Client: The target is 3-hydroxyisobutyrate dehydrogenase from Coriobacteriales, possibly a single domain of it: MDKETLAYTASKVDEILAAPSASEDTKSFARAWKSAVTNGDDVDKATDTFLDAISEHRTTIDDLIAFAGSDVGKQVFGEEGANAMVAHSKKRKEAGAMFCDCAACRPCHELLHKFGREKADVYL

The starting nanobody is: EVQLQASGGGLVQAGGSLRLSCAASRSIRDFFFYGWYRQAPGKQRELVASIFGFYFIYYPDSVKGRFAISRDNAENTVYLQMNSLKPEDTAVYYCNTLDHKGESFWGQGTQVTVSS

This is the structural model for those sequences.
């Protein structure tokens, strides 16, 4: 992995770790990657392992619409925020998006795209 | 035909800890949301922790920093770790899921009693 790609990956990993809503599972994958880099382990292998994990656990846009439109989604995001999220996500879906674009999800999709595992239009 | 098996309730002294478990009868991939709710006598049921998808965790201010939700995908089980328990946390605790169609499923409640 060249230095530019390593810096990009490290930056996105830091975004994931800083996201307030990121689950402990997601942060655990990100921390495992950072540990591998710090210990001088095989960075390419650690990156493939990390990308496999985040790819397996992508949140679909349909699930986001269903959640944001639910009673619990309105409780979590507030009624106005939930309604805006439903409307925004439906527009993204019509434009071809397949996945959630929240602050925890976006850096994961950007990494998958950077490494050729995903096209940008599925998460934009 | 979804079964949720909630357990781990009991009697504990103030300042103590409990861990609740909610085991699902189907693969965790069938559900995109897990929530823990509680209801004290004469009060409305309230959400105390949730996971949406893989990435999103929520806690209300009343329990933030004291309660932690987690899941074990291999065991199809969601946990609620409750620390620094207070008498005000005394309630029946319920777990809840949503499937990809938005259908809601509830576990049986488990009683948590926190003595002063």
């Amino acid at each position: 992995m060249d230095k530019e790609t390593l810096a990009y990956t490290a930056s996105k990993v830091d975004e994931i770790l800083a996201a307030p809503s990121a689950s402990e599972d997601t942060k655990s994958f990100a921390r495992a990657w950072k540990s591998a880099v710090t210990n001088g382990d095989d960075v390419d292998k650690a990156t493939d392992t990390f990308l496999d994990a985040i790819s397996e656990h992508r949140t679909t846009i349909d699930d986001l619409i269903a959640f944001a439109g639910s009673d619990v989604g309105k409780q979590v995001f507030g009624e106005e925020g939930a309604n805006a999220m439903v409307a925004h996500s439906k527009k993204r879906k019509e434009a071809g998006a397949m996945f959630c674009d929240c602050a925890a999800c976006r850096p994961c999709h950007e990494l998958l795209h950077k490494f050729g595992r995903e096209k940008a239009d599925v998460y934009l | 035909e979804v079964q949720l098996q909630a357990s781990g309730g009991g009697l504990v002294q103030a300042g103590g800890s409990l861990r609740l478990s909610c085991a699902a009868s189907r693969s965790i991939r069938d559900f995109f949301f897990y929530g823990w709710y509680r209801q004290a006598p004469g009060k409305q049921r309230e959400l105390v922790a949730s996971i949406f998808g893989f990435y999103f965790i929520y806690y209300p201010d009343s329990v933030k920093g004291r309660f932690a939700i987690s899941r074990d995908n291999a065991e199809n089980t969601v946990y609620l770790q409750m620390n620094s328990l207070k008498p005000e946390d005394t309630a029946v605790y319920y777990c809840n899921t949503l499937d990809h169609k938005g259908e809601s499923f509830w576990g049986q409640g488990t009683q948590v009693t926190v003595s002063s």

Where do they meet?

Consultant: At a largely helical site with adjoining loops. Binder F32, F33, F52, F56 and Y58 cover a hydrophobic patch that includes target F67, V72, V76 and F77. The CDR2 backbone hydrogen-bonds to target S21 through S23, while binder R29 and R71 form salt bridges with target E56 and D25. Numbering is sequential along each chain. Every structure and binding effect here is computed, not measured.

Client: What does F56G+Y58N do?

Consultant: The predicted effect is negative, so the start remains the incumbent, the best design so far. These CDR2 rings touch target V76, and binder F56 also meets target S21 and F77. The mutant cannot be placed reliably, perhaps because so much hydrophobic surface is gone.

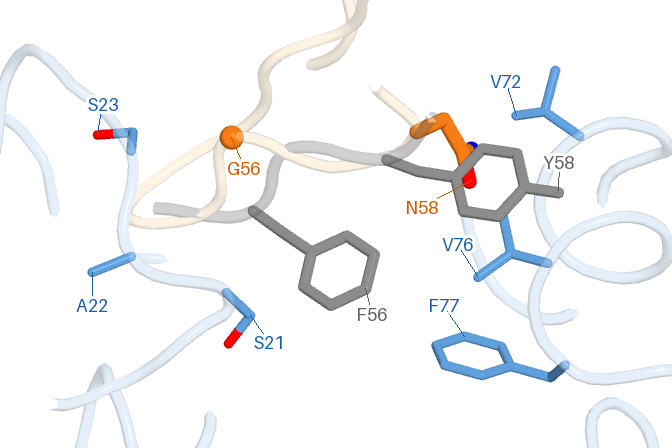
F56G+Y58N near target S21, V76 and F77, with old side chains gray, new ones orange and target residues blue. Each close-up shows one of several predicted models, with close polar atoms joined by dashes; some don't hold up in repeat predictions, and the text doesn't count them.

Client: And L98M+G102L, in CDR3?

Consultant: This mutant is more likely to bind, by the model, and becomes the incumbent. Binder L98 only grazes the target, whereas methionine settles against target V72. Leucine at 102 reaches target A66, where glycine makes no lasting contact. Both plausibly extend the hydrophobic cover, though their shares cannot be separated.

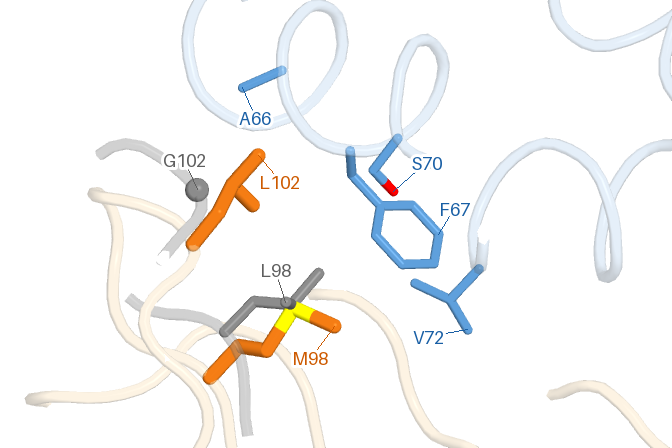
L98M+G102L beside target A66, F67 and V72.

Client: What about Y58W?

Consultant: The predicted effect is neutral, and the incumbent stays. Tryptophan keeps tyrosine's contact with target V76 and adds a hydrogen bond to its backbone. Losses elsewhere may offset that, including binder L47's contact with target Q75 and binder F54's hydrogen bond to target T26.

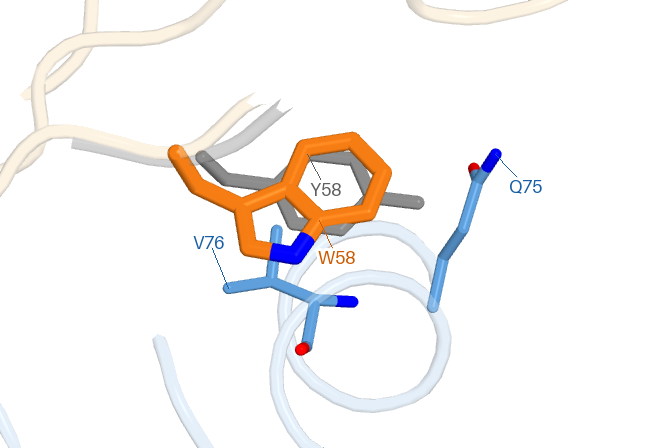
Y58W beside target Q75 and V76.

Client: How does R29G+Y58L fare?

Consultant: By the model, it is less likely to bind and is dropped. It removes the CDR1 arginine paired with target E56 and the ring resting on target V76. No dependable binding arrangement emerges, and either swap could be responsible.

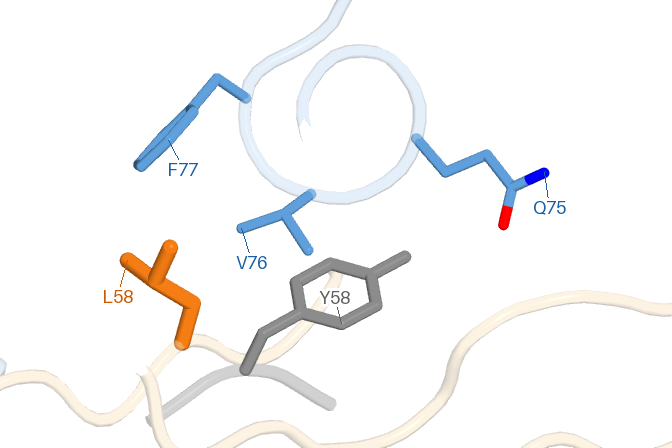
Y58L near target Q75, V76 and F77.

Client: What happens with F52Y+F54Y?

Consultant: The predicted effect is strongly negative, so neither is kept. In CDR2, binder F52 lies against target T59, D63, L64 and F67, and binder F54 against target D25, T26, F29 and H57. The mutant's placement is uncertain. Added hydroxyls may be hard to accommodate in such enclosed spots.

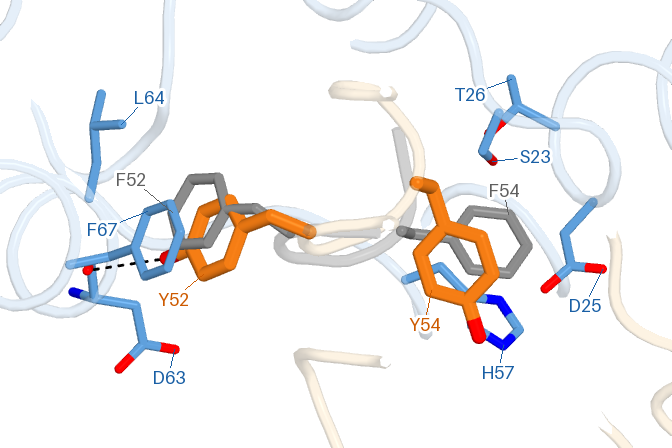
F52Y+F54Y among target T26, H57, L64 and F67.

Client: And Y55A+H100K?

Consultant: Binding becomes more likely, by the model, and both swaps carry forward. In CDR3, histidine touches target D63, and lysine adds a salt bridge to that acid. In CDR2, alanine gives up tyrosine's contacts with target T26, A104, C105 and C108 but has backbone hydrogen bonds to target S21 and A22. Binder F54 now reaches target I54 and C108, apparently using the vacated space. Either change could supply the gain.

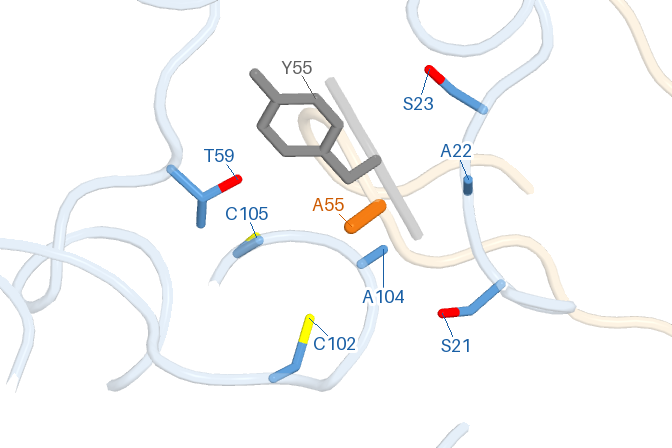
Y55A near target S21, A22, A104 and C105.

Client: What does R29L+M98S give?

Consultant: A large negative predicted effect, leaving the incumbent in place. Leucine at 29 touches target H57 but cannot replace arginine's salt bridge to target E56. Small, polar serine at 98 loses methionine's hold on target V72. Both losses may count.

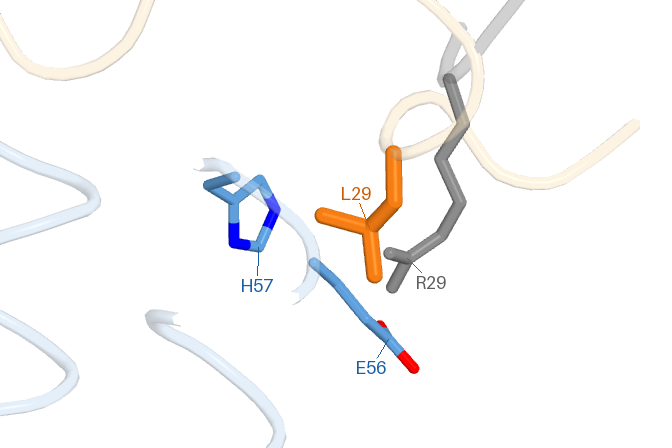
R29L beside target E56 and H57.

Client: What about F32I alone?

Consultant: The predicted effect is positive, making this the incumbent. In CDR1, phenylalanine meets target D63 and F67, whereas isoleucine rests against target T59. A compact, branched side chain may fit better here, but some contacts elsewhere also disappear, so the contacts do not clearly explain the gain.

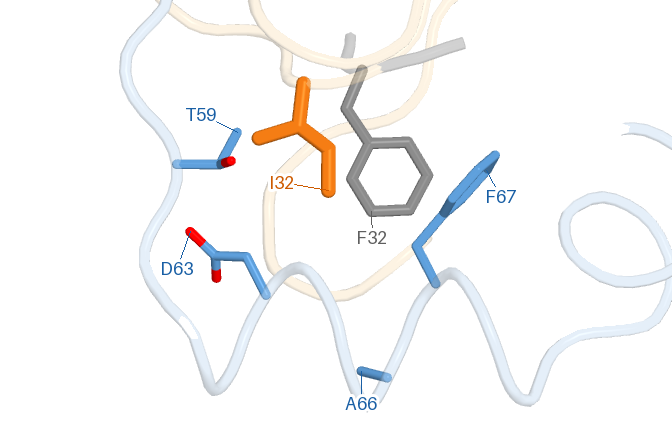
F32I near target T59, D63 and F67.

Client: How about F33Y+Y58F?

Consultant: The model makes it less likely to bind, and it is set aside. The ring at 33 still meets target F67 and V72, and the ring at 58 still meets target V76. These unchanged contacts leave the result unexplained, though a new hydroxyl at 33 might sit poorly on a hydrophobic surface.

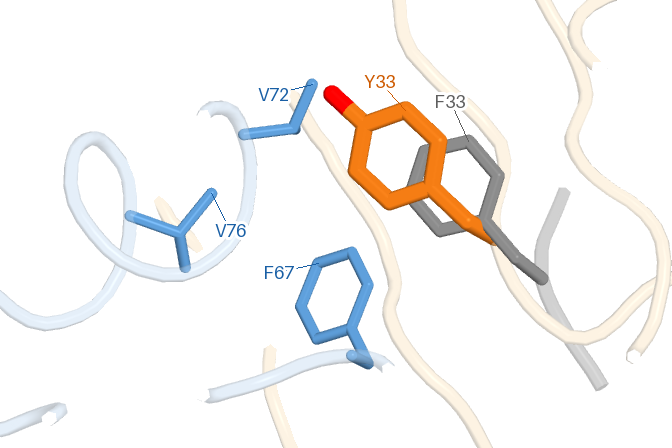
F33Y beside target F67, V72 and V76.

Client: And F56G by itself?

Consultant: Its predicted effect is negative, so phenylalanine stays. In the incumbent, that ring nestles among target S21, F77, M85, C100 and C102. Glycine retains only the backbone hydrogen bond to target S21, and binder A55 loses its bond to target A22. The ring probably both fills a pocket and steadies the loop.

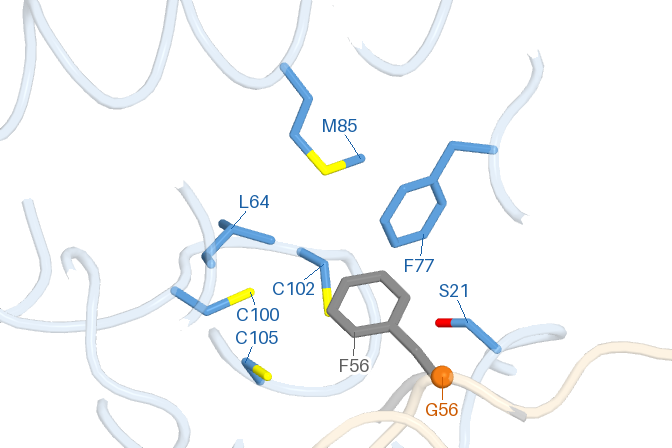
F56G among target S21, F77, M85, C100 and C102.

Client: What does F52V do?

Consultant: It lowers the likelihood of binding, by the model, and is not kept. Valine keeps target F67 and picks up target F77, but loses phenylalanine's contacts with target T59 and L64. Hydrophobicity alone seems insufficient without the ring's reach.

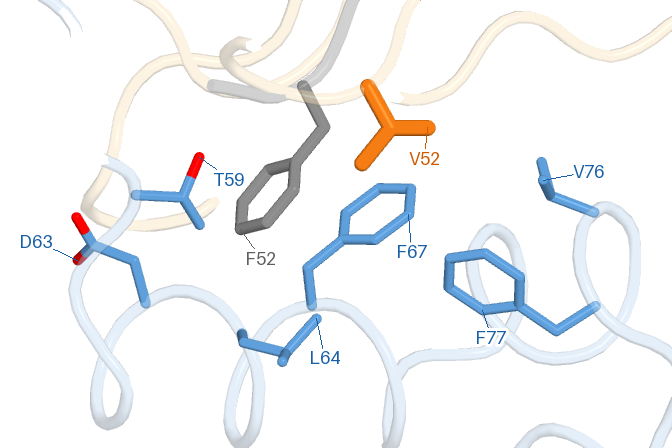
F52V among target T59, L64, F67 and F77.

Client: What about F33E+A55M?

Consultant: This mutant is far less likely to bind, by the model, so the incumbent holds. Glutamate at 33 loses target V72 and puts a charge beside target F67, probably a costly mismatch. Methionine at 55 reaches target T26, C105 and C108, while binder F54 loses target C108, suggesting competition for space. Backbone bonding also shifts from target S21 and A22 to S23.

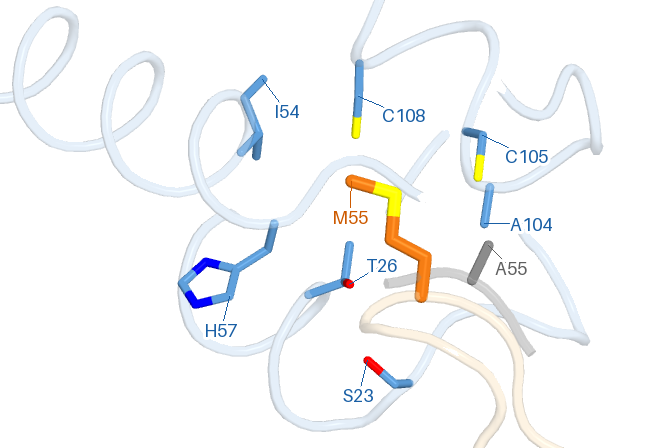
A55M near target S23, T26, C105 and C108.

Client: And F52V+M98A?

Consultant: Here the predicted effect is strongly negative, and both are discarded. The swaps shrink the side chains covering target T59, L64, F67 and V72, and the complex has no trustworthy arrangement. It fares worse than F52V alone, which suggests that methionine at 98 contributes.

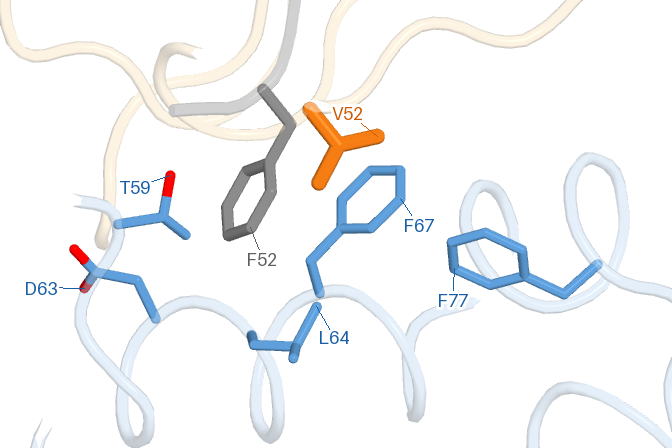
F52V near target T59, L64 and F67.

Client: How does L102W fare?

Consultant: Binding is less likely, by the model, so leucine remains. Tryptophan keeps leucine's contacts with target A66 and F67 and adds target D63. However, binder K100 loses its salt bridge to that aspartate, and binder M98 loses target V72. The bulky ring seems to disturb its CDR3 neighbours.

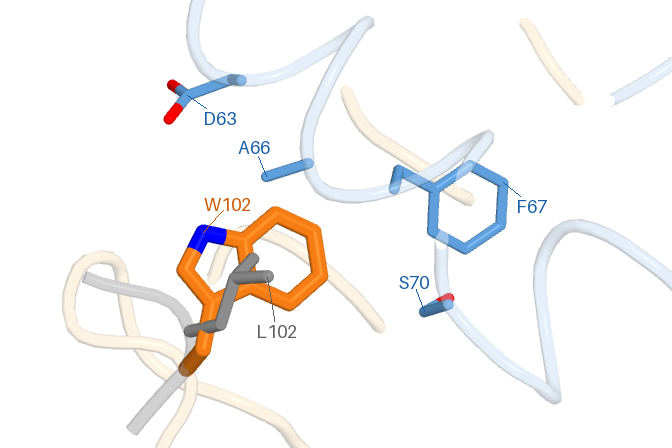
L102W beside target D63, A66 and F67.

Client: What about I28N+F52Y?

Consultant: The predicted effect is negative, and the incumbent is unchanged. In CDR1, I28 only brushes target H57, and asparagine finds no stable partner. Tyrosine at 52 keeps phenylalanine's contacts and hydrogen-bonds to the backbone of target D63. Yet binder A55 loses its bond to target A22 and binder M98 leaves target V72, so the new bond may come at the expense of fit.

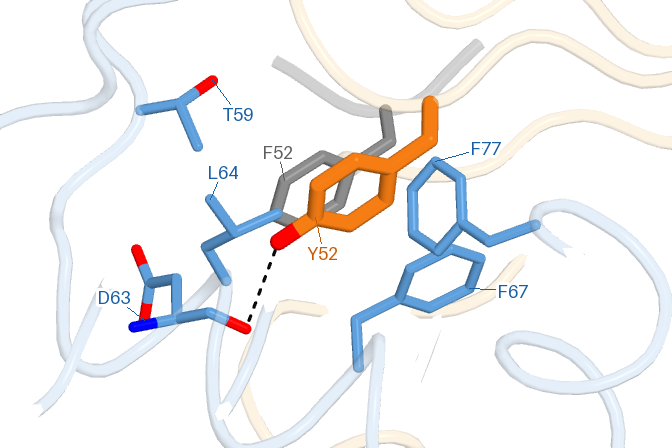
F52Y among target T59, D63, L64 and F67.

Client: And F52W+G53H?

Consultant: By the model, it is much less likely to bind, and it goes no further. Binder F52 already fits against target T59, L64 and F67, while binder G53 lies just at the edge of target H57 and T59. Enlarging both may overcrowd CDR2, but the predicted placement is too uncertain to show that.

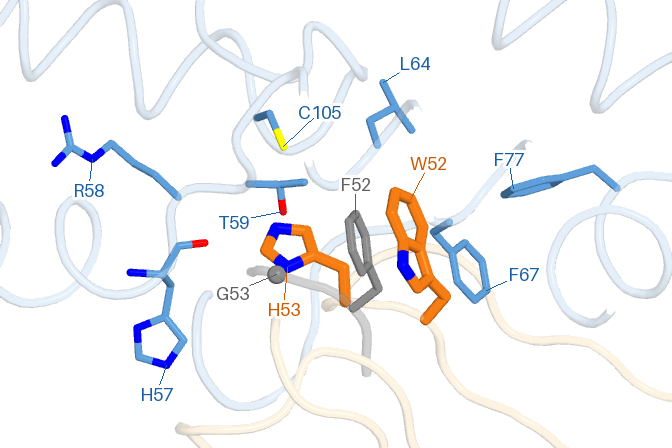
F52W+G53H near target H57, T59, L64 and F67.

Client: What does Y34H+I57T do?

Consultant: It has a positive predicted effect and takes over as incumbent. In CDR1, tyrosine touches and hydrogen-bonds to target H57, whereas histidine hardly reaches it. Binder F54 gains a backbone hydrogen bond with that same histidine, perhaps because room opens, though binder A55 loses one to target S21. In CDR2, threonine keeps isoleucine's contact with target S23 and may suit that polar neighbour. Neither swap can be credited separately.

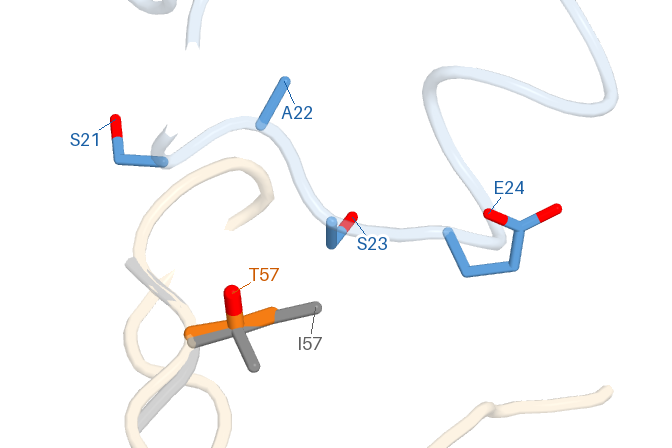
I57T beside target S21, A22, S23 and E24.

Client: And G53L?

Consultant: The model rates it less likely to bind, so glycine stays. Leucine reaches target T59 and D63, where glycine makes little contact. But binder I32 loses target T59, and binder F54 loses target R58 and its backbone bond to target H57. A bulky side chain here seems to displace more useful interactions.

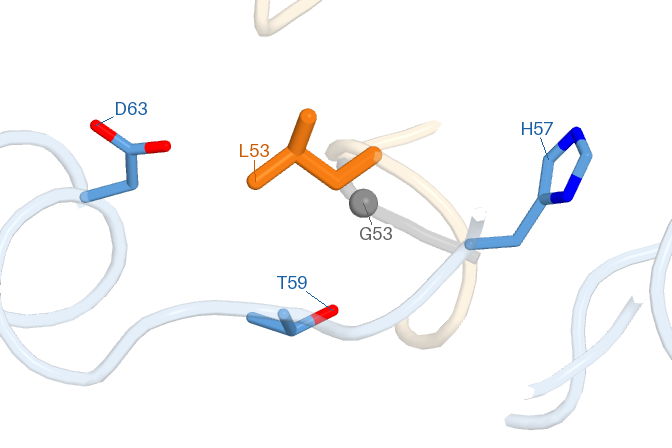
G53L beside target H57, T59 and D63.

Client: Which design comes out best overall?

Consultant: The one carrying F32I+Y34H+Y55A+I57T+L98M+H100K+G102L. By the model, it is far more likely to bind than the start, with moderate confidence in its interface. Its sequence is: EVQLQASGGGLVQAGGSLRLSCAASRSIRDFIFHGWYRQAPGKQRELVASIFGFAFTYYPDSVKGRFAISRDNAENTVYLQMNSLKPEDTAVYYCNTMDKKLESFWGQGTQVTVSS

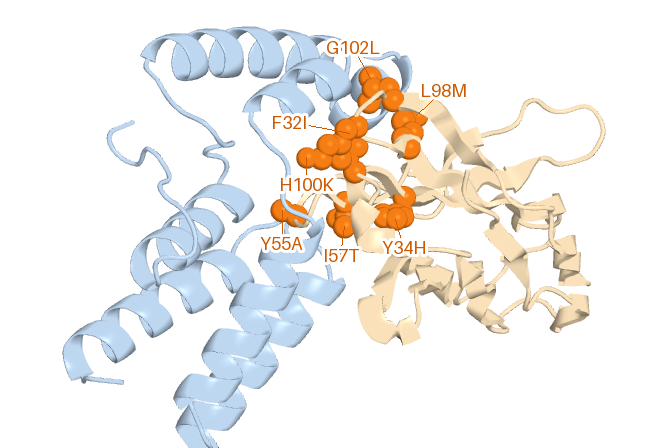
The whole final complex, with the target pale blue, the binder pale orange and side chains that differ from the start as orange spheres.

Client: So what does this target want from a binder?

Consultant: The predictions favor a close-fitting hydrophobic core. Binder F52 covers target L64 and F67, and binder F56 fills the pocket by target F77, with single swaps supporting both. Binder F33 and F54 also appear suited to phenylalanine, though they change only in pairs. Around them, the favored binder has compact I32, an aromatic at 58 against target V76, M98 against target V72, and L102 against target A66 and F67.

In CDR2, the predictions favor small G53 and A55, which seem to leave room for F54 and for backbone bonding to target A22, S23 and H57. Binder H34 and T57 are favored as a pair. The best design also matches target E56, D25 and D63 with positive charges at binder R29, R71 and K100.

The predictions argue against shrinking 52 or 56, adding bulk at 53, or placing tryptophan at 102. Paired swaps also caution against a charge at 33, hydroxyls on the core rings, and removing R29 or M98. An extra contact appears worthwhile only when the neighbouring interactions survive it.